# Side-chain swaps in a nanobody against a head-to-tail stopper

The target is a head-to-tail stopper from Micrococcales.

Target sequence: MSDELADFYVHTVTVETHQGTNGYGADVLEAPHILTPPDTGCFVERKRRLVRDKAGEQVVSETTVYTYRDAEPLFTVDSVVTIDGVASRVLTVAVSDSGGLELPDHIAVYLT

Starting nanobody, numbered sequentially like the target: QVQLQESGGGLVQPGGSLRLSCAASGSIFRINIMGWYRQTPGNQRELVATILSDGHINYADSLKGRFTISRENAENTVYLQMNSLKPEDTAIYYCKYAALLDFDYPETYWGQGTQVTVSS

Predicted starting complex, target first:
């Protein structure tokens, strides 16, 4: 039994999950959570893409993080994802769920 | 379509060394991982080492230090240097090639396997 995607998850990112704004208008972020090999790695692809945000508008994403489906709750819209010291924000997340097929489940996190 | 050509297995005495190689040919994708797994009778195939096309390496913890993986991207060839071999390393070693057209279409190919036997 192999996880065909797990071998690709060799990169490390830090995510600060966005929880909303406080009474001063500042973003409320959870403490950093590190996704890193071997247990919780990810794959970082630096490629410009047109994606649809949750309102259906096309936006440009500069970087995509692929990782395990179970990590989806970490990546809310506007969460801060730091890669090699450079912070970006989550634009949208696409979930790939095979619905019982043998294709591997994953998420694609599209960043600014 | 990807084809894998494995070589380098055989019989070796304990403490000896072998170098396995595996060349991938055909429809090679930019984002790919190559590596080695091994299998003994009655057991599941277990990770030995993998190397991503950008150079990231992963080893099974128990084999780190004795086995070294490397690759030559121009030839899409991966090598496994196995040192200080022990009888417990006796297994069929399989080359693996996996590639992503995108994350919705992963493709995995396995070699035929090469026998490594460590015995007096």
């Amino acid at each position: 039994m192999s996880d065909e995607l797990a071998d690709f998850y060799v990169h490390t990112v830090t995510v600060e999950t966005h929880q909303g704004t406080n009474g001063y208008g500042a973003d409320v972020l959870e403490a950093p959570h590190i996704l890193t090999p071997p247990d919780t790695g990810c794959f970082v692809e630096r490629k410009r893409r047109l994606v649809r945000d949750k309102a259906g508008e096309q936006v440009v994403s500069e970087t995509t993080v692929y990782t395990y489906r179970d990590a989806e709750p970490l990546f809310t819209v506007d969460s801060v994802v730091t890669i090699d010291g450079v912070a970006s924000r989550v634009l949208t997340v696409a979930v790939s769920d095979s619905g019982g097929l043998e294709l591997p489940d994953h998420i694609a996190v599209y960043l600014t | 379509q990807v084809q894998l050509q494995e070589s380098g297995g055989g019989l070796v005495q304990p403490g000896g060394s072998l170098r396995l190689s595996c060349a991938a040919s055909g429809s090679i994708f930019r984002i790919n991982i190559m590596g080695w797994y091994r299998q003994t009778p009655g057991n599941q195939r277990e990770l030995v080492a993998t190397i991503l096309s950008d150079g990231h390496i992963n080893y099974a913890d128990s084999l780190k230090g004795r086995f070294t993986i490397s690759r030559e991207n121009a030839e899409n060839t991966v090598y496994l240097q196995m040192n200080s071999l022990k009888p417990e390393d006796t297994a069929i070693y399989y080359c693996k090639y996996a590639a992503l057209l995108d994350f919705d279409y992963p493709e995995t190919y396995w070699g035929q396997g090469t026998q490594v036997t460590v015995s007096s």

All structures and binding effects described here were predicted by computer, not measured in a laboratory.

Design 1. Three binder residues were swapped: Ile31 to Leu, Asp54 to Leu and Ala98 to Ser. Ile31 in CDR1 had rested on target Phe8 and Phe43, Asp54 in CDR2 had grazed target His11, and Ala98 in CDR3 had touched target Phe8. Predicted binding was reduced. No reliable pose emerged, so the cause was unclear, though two swaps altered side chains facing the same aromatic ring.

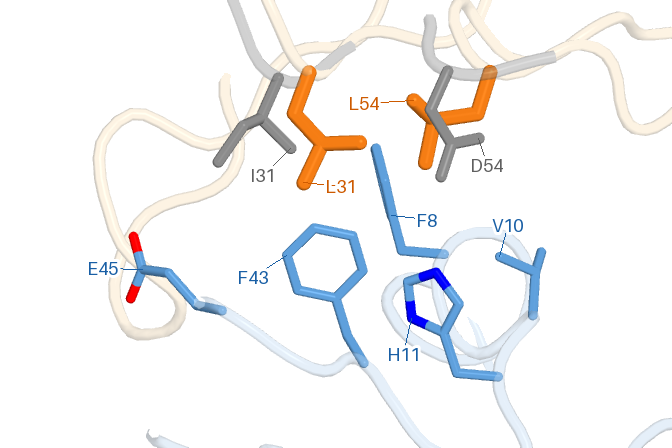
Ile31 to Leu and Asp54 to Leu near target Phe8, His11 and Phe43, with old side chains gray, new ones orange and target residues blue. Throughout, dashed lines are the polar contacts of just the one model drawn; only those that persist from model to model count as bonds in the text.

Design 2. The starting nanobody, still the current lead, had Phe103 swapped to Met. This CDR3 ring had nestled among target Leu5, Tyr9, Phe43, Tyr66 and His106. Predicted binding was essentially unchanged, and the swap was not kept. Methionine retained contact with target Leu5, Tyr66 and His106, suggesting that a flexible hydrophobic chain could stand in for the ring.

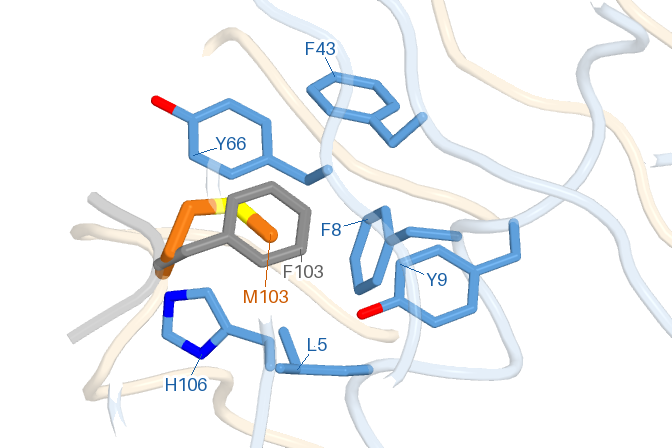
Phe103 to Met among target Leu5, Tyr9, Phe43, Tyr66 and His106.

Design 3. Binder Ile31, against target Phe8 and Phe43, went to Phe, and CDR3 Pro106, against target Glu4, Leu5 and Pro104, went to Arg. Predicted affinity fell. The complex could not be modelled with confidence. Either larger side chain may have crowded its neighbours.

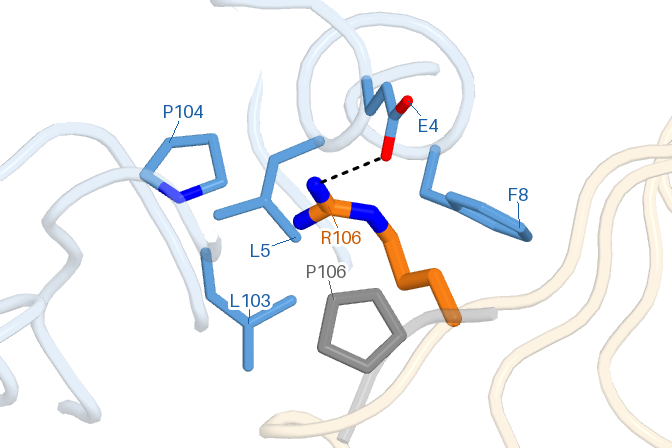
Pro106 to Arg near target Glu4, Leu5 and Pro104.

Design 4. The swaps were Ile33 to Thr in CDR1 and Asn58 to Lys in CDR2. Ile33 had touched target Asp7 and Phe8, while Asn58 had no steady partner. Predicted binding was improved, and this became the current lead. Thr33 kept both contacts, and Lys58 hydrogen-bonded to the backbone of target Ala6 and lay against target Pro37 and Pro38. In the framework, Tyr37 added packing on target Asp7, and Asp61 met target Pro38, close to the like-charged target Asp39. Lysine's reach may have helped, as may a polar threonine beside an aspartate, but the swaps were not separated.

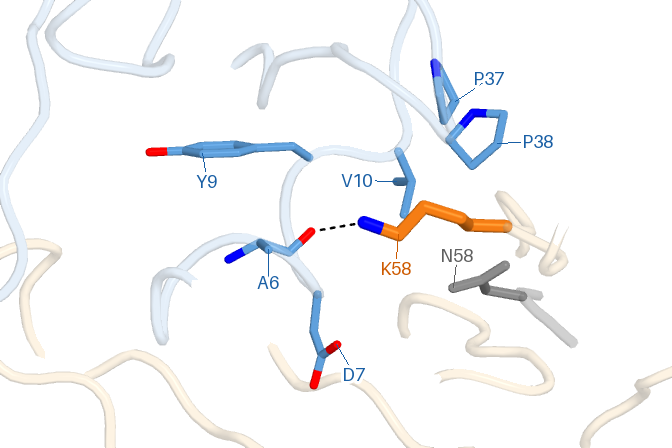
Asn58 to Lys near target Ala6, Pro37 and Pro38.

Design 5. Phe103 to Met was tried on the new lead, where the ring still touched target Leu5, Tyr9, Phe43, Tyr66 and His106. Predicted affinity rose, and the swap was carried forward. Methionine held all those contacts except Tyr9, and binder Leu100 gained one with target Phe43. The flexible chain perhaps let CDR3 settle better, a benefit that seemed to depend on the swaps from design 4.

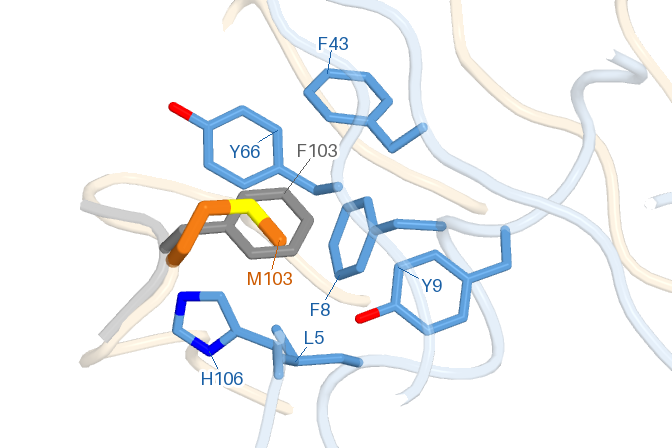
Phe103 to Met beside target Leu5, Phe43, Tyr66 and His106.

Design 6. Binder Thr33 was changed to Tyr and Thr50, in CDR2, to Asn. Both threonines had touched target Asp7, and Thr33 also met target Phe8. The result was a far poorer predicted binder, without a dependable pose. Tyrosine may have been too bulky here, although the asparagine could also have been responsible.

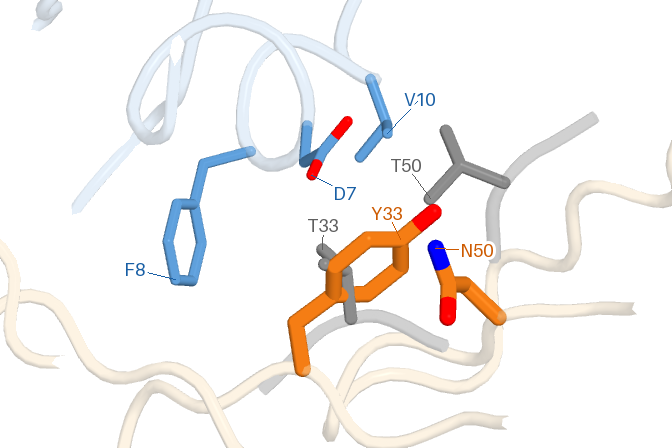
Thr33 to Tyr and Thr50 to Asn near target Asp7 and Phe8.

Design 7. The only swap was Lys96 to Arg, at a CDR3 position that had formed a salt bridge with target Asp7. Predicted affinity decreased sharply, and the pose became uncertain. Since the positive charge was preserved, the site probably depended on lysine's shape, with little room for arginine's broad guanidinium group.

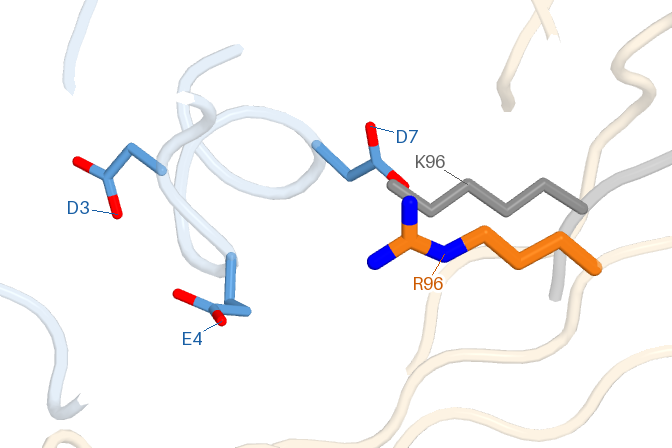
Lys96 to Arg near target Asp3, Glu4 and Asp7.

Design 8. Binder Ala98, whose methyl group had touched target Phe8, was swapped to Glu. Predicted binding was greatly reduced. Glutamate still met the ring but placed a negative charge near target Asp7, and binder Met103 lost contact with target His106. Charge repulsion and extra bulk were both plausible causes.

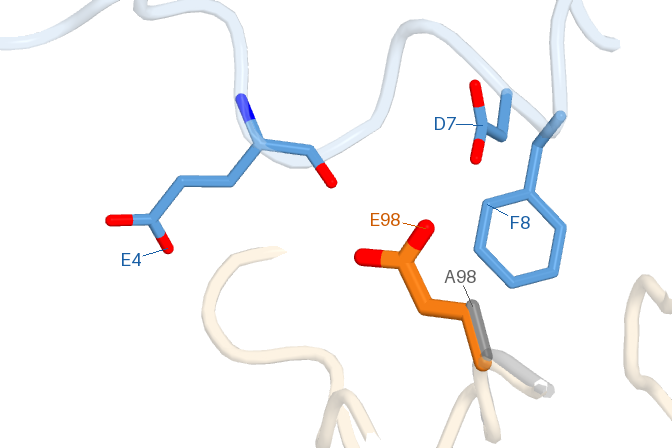
Ala98 to Glu beside target Asp7 and Phe8.

Design 9. This design combined Thr33 to Tyr, Leu52 to Ala and Lys58 to Glu. Thr33 had contacted target Asp7 and Phe8, and Leu52 in CDR2 had covered target Phe8, Val10 and Phe43. Lys58 had bonded to the target Ala6 backbone beside Pro37 and Pro38. Predicted affinity fell steeply, with no trustworthy pose. Added bulk, lost hydrophobic surface and a reversed charge near an acidic target could each have contributed.

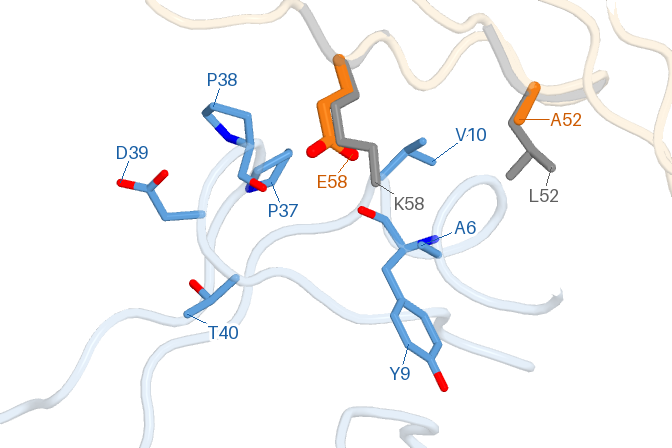
Lys58 to Glu and Leu52 to Ala, overlaid on the earlier design's pose, near target Ala6, Val10, Pro37 and Pro38.

Design 10. Binder Thr50 went to Met, Leu52 to Arg and Asp104 to Tyr. Thr50 had touched target Asp7, Leu52 had lain on target Phe8, Val10 and Phe43, and Asp104 in CDR3 had only brushed target Ser96, Leu103, Pro104 and His106. Predicted binding was much reduced, and no convincing complex formed. A charge on Leu52's hydrophobic patch was one possible cause, though all three side chains had grown.

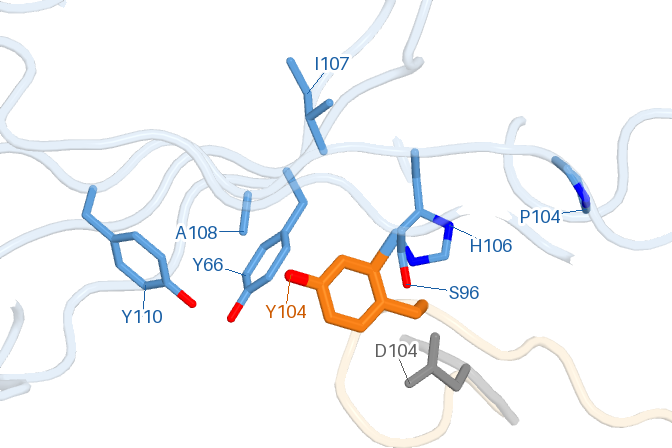
Asp104 to Tyr near target Ser96, Pro104 and His106.

Design 11. The binder swaps were Asp54 to Leu, Lys96 to Arg and Asp104 to Tyr. In the current lead, Asp54 hydrogen-bonded to target His11, Lys96 paired with target Asp7, and Asp104 made glancing contacts around target Ser96. Predicted affinity decreased greatly, leaving the pose unresolved. Arg96 alone had caused a large drop in design 7, so little could be learned about the other two swaps.

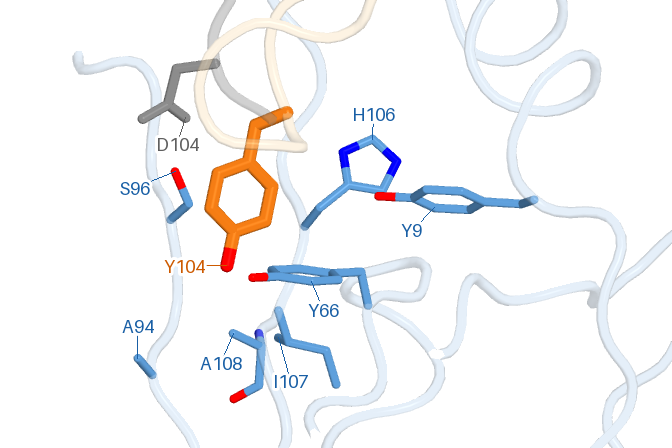
Asp104 to Tyr near target Tyr66, Ser96 and His106.

Design 12. Binder Ile31, on target Phe8 and Phe43, was swapped to Thr, and CDR2 Ile57, which skimmed target Val10 and Pro37, to Leu. This was a better predicted binder and became the current lead. Thr31 kept only the Phe43 contact, Leu57 stayed as peripheral as its predecessor, and binder Lys58 traded target Pro38 for Val10. These small shifts did not explain the gain.

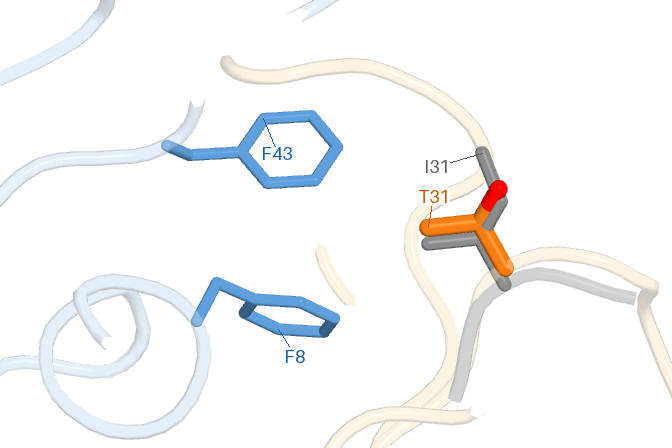
Ile31 to Thr beside target Phe8 and Phe43.

Design 13. Three swaps fell in CDR3: Leu100 to Phe, Leu101 to Ile and Pro106 to Ile. Leu100 had touched target Phe8 and Phe43, Leu101 had no consistent contact, and Pro106 had met target Glu4 and Leu5. Predicted affinity increased, and all three were carried forward. Phe100 kept both partners and added target Leu5, Glu45 and Tyr66, while Ile101 and Ile106 matched their predecessors' contacts. Binder Lys58 gained a hydrogen bond to the target Tyr9 backbone, Met103 gained a backbone hydrogen bond to target Ser96, and Thr50 packed against target Asp7. The larger ring plausibly filled an aromatic hollow, though it was never tested alone.

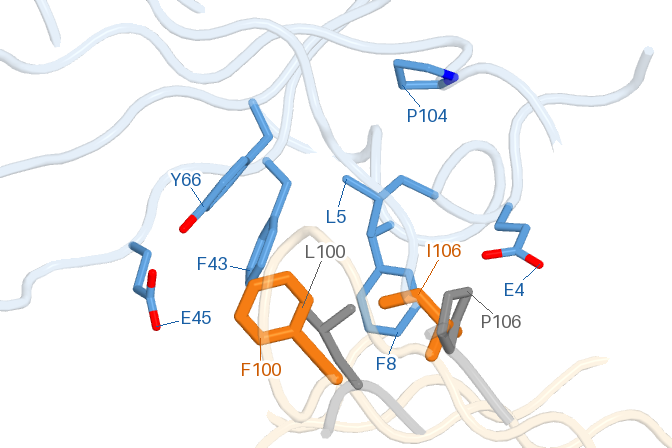
Leu100 to Phe and Pro106 to Ile near target Glu4, Leu5, Phe8, Phe43 and Tyr66.

Design 14. Binder Leu52 and Asp104 were each swapped to Tyr. Leu52 had sat on target Phe8, Val10 and Phe43. Asp104 by now hydrogen-bonded to target Ser96 and the Asp97 backbone, and lay against target Asp97 and Ser98. Predicted binding was severely reduced, and the nanobody could not be placed reliably. A ring may have overfilled leucine's space, or the aspartate's hydrogen bonds may have been missed.

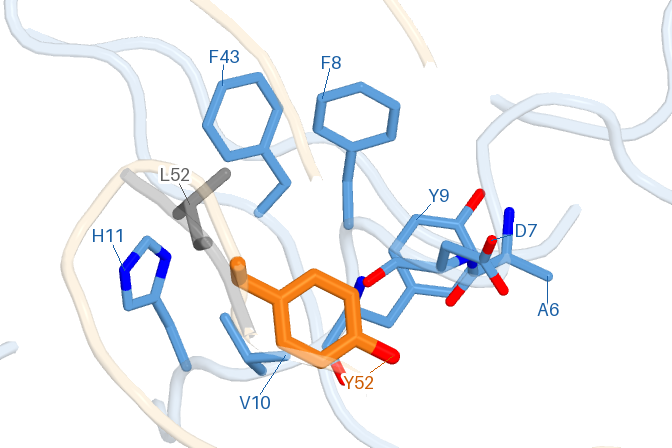
Leu52 to Tyr, overlaid on the earlier design's pose, near target Phe8, Val10 and Phe43.

Design 15. Binder Lys58 went to Asn, Ala98 to Val and Asp104 to Arg. Lys58 had bonded to the backbone of target Ala6 and Tyr9, Ala98 had touched target Phe8, and Asp104 had bonded to target Ser96 and Asp97. Predicted affinity fell a long way, and no firm pose was found. Two hydrogen-bonding side chains were replaced and a small one enlarged, any of which might have mattered.

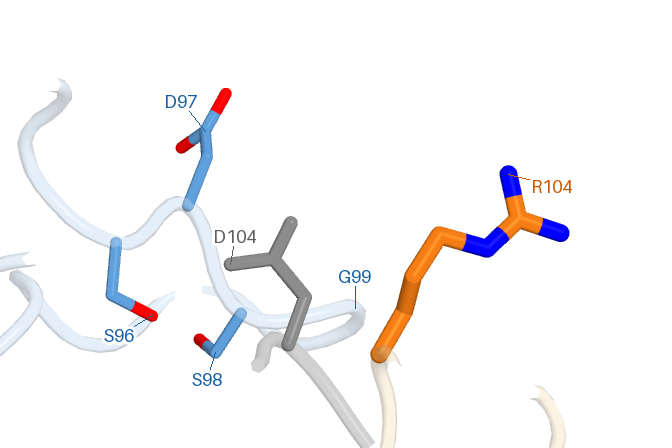
Asp104 to Arg, overlaid on the earlier design's pose, near target Ser96, Asp97 and Ser98.

Design 16. The binder swaps were Thr33 to Lys, Met103 to Tyr and Asp104 to Tyr. Thr33 had touched target Asp7 and Phe8. Met103 had lain against target Tyr66, Ser96 and Ala108, with backbone hydrogen bonds to target Ser96 and His106, and Asp104 had gripped the target's Ser96 to Ser98 loop. This was a much poorer predicted binder, and its pose was doubtful. Three larger side chains may have been more than the interface could accommodate.

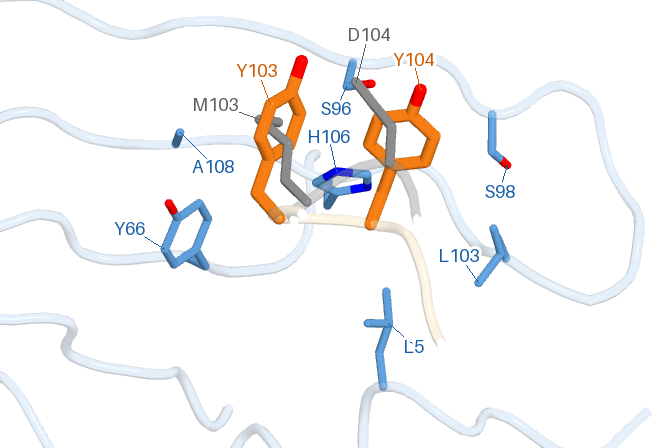
Met103 to Tyr and Asp104 to Tyr near target Tyr66, Ser96, His106 and Ala108.

Design 17. Binder Phe100, which had touched target Leu5, Phe8, Phe43, Glu45 and Tyr66, was swapped to Pro. Predicted affinity decreased substantially. Proline reached only target Phe8, and binder Met103 lost both backbone hydrogen bonds and its packing on target Ser96. The small, rigid residue probably left the hollow unfilled and reshaped CDR3.

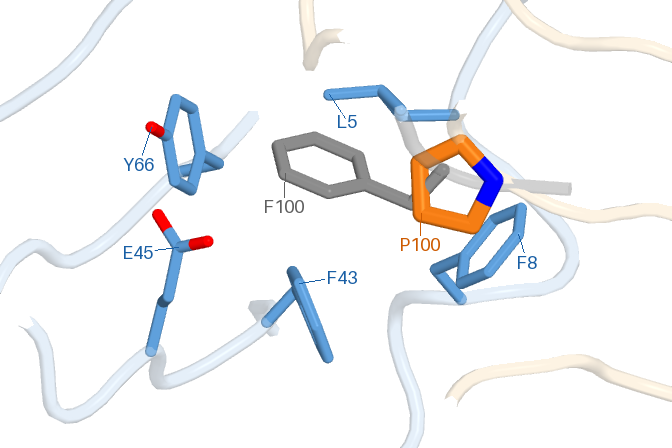
Phe100 to Pro among target Leu5, Phe8, Phe43, Glu45 and Tyr66.

The best overall was design 13, a far better predicted binder than the starting nanobody, with a confidently modelled interface. It carried Ile31 to Thr, Ile33 to Thr, Ile57 to Leu, Asn58 to Lys, Leu100 to Phe, Leu101 to Ile, Phe103 to Met and Pro106 to Ile.

Final sequence: QVQLQESGGGLVQPGGSLRLSCAASGSIFRTNTMGWYRQTPGNQRELVATILSDGHLKYADSLKGRFTISRENAENTVYLQMNSLKPEDTAIYYCKYAAFIDMDYIETYWGQGTQVTVSS

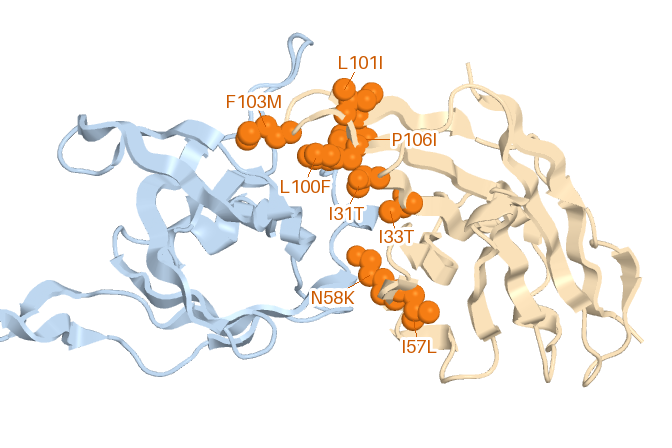
The whole final complex, with the target pale blue, the binder pale orange and side chains that differ from the start as orange spheres.

The predictions favored a close fit around target Asp7 and Phe8, on a short helix. Asp7 was held by a salt bridge from binder Lys96 and a hydrogen bond from Tyr37, with small threonines at binder positions 33 and 50 alongside. Phe8 and the nearby hydrophobic surface suited leucine at binder position 52, alanine at 98, a large aromatic ring at 100 and a flexible methionine at 103. At the edges, the favored designs had hydrogen bonds from binder Lys58 to the target Ala6 and Tyr9 backbone, from Asp54 to target His11, and from Asp104 to target Ser96 and Asp97.

The clearest swaps to avoid, each predicted to be very costly on its own, were arginine at binder position 96, glutamate at 98 and proline at 100. Bulky residues at 33 and replacements for Leu52 or Asp104 also accompanied large predicted losses, but only in combinations, so the case against them was less certain.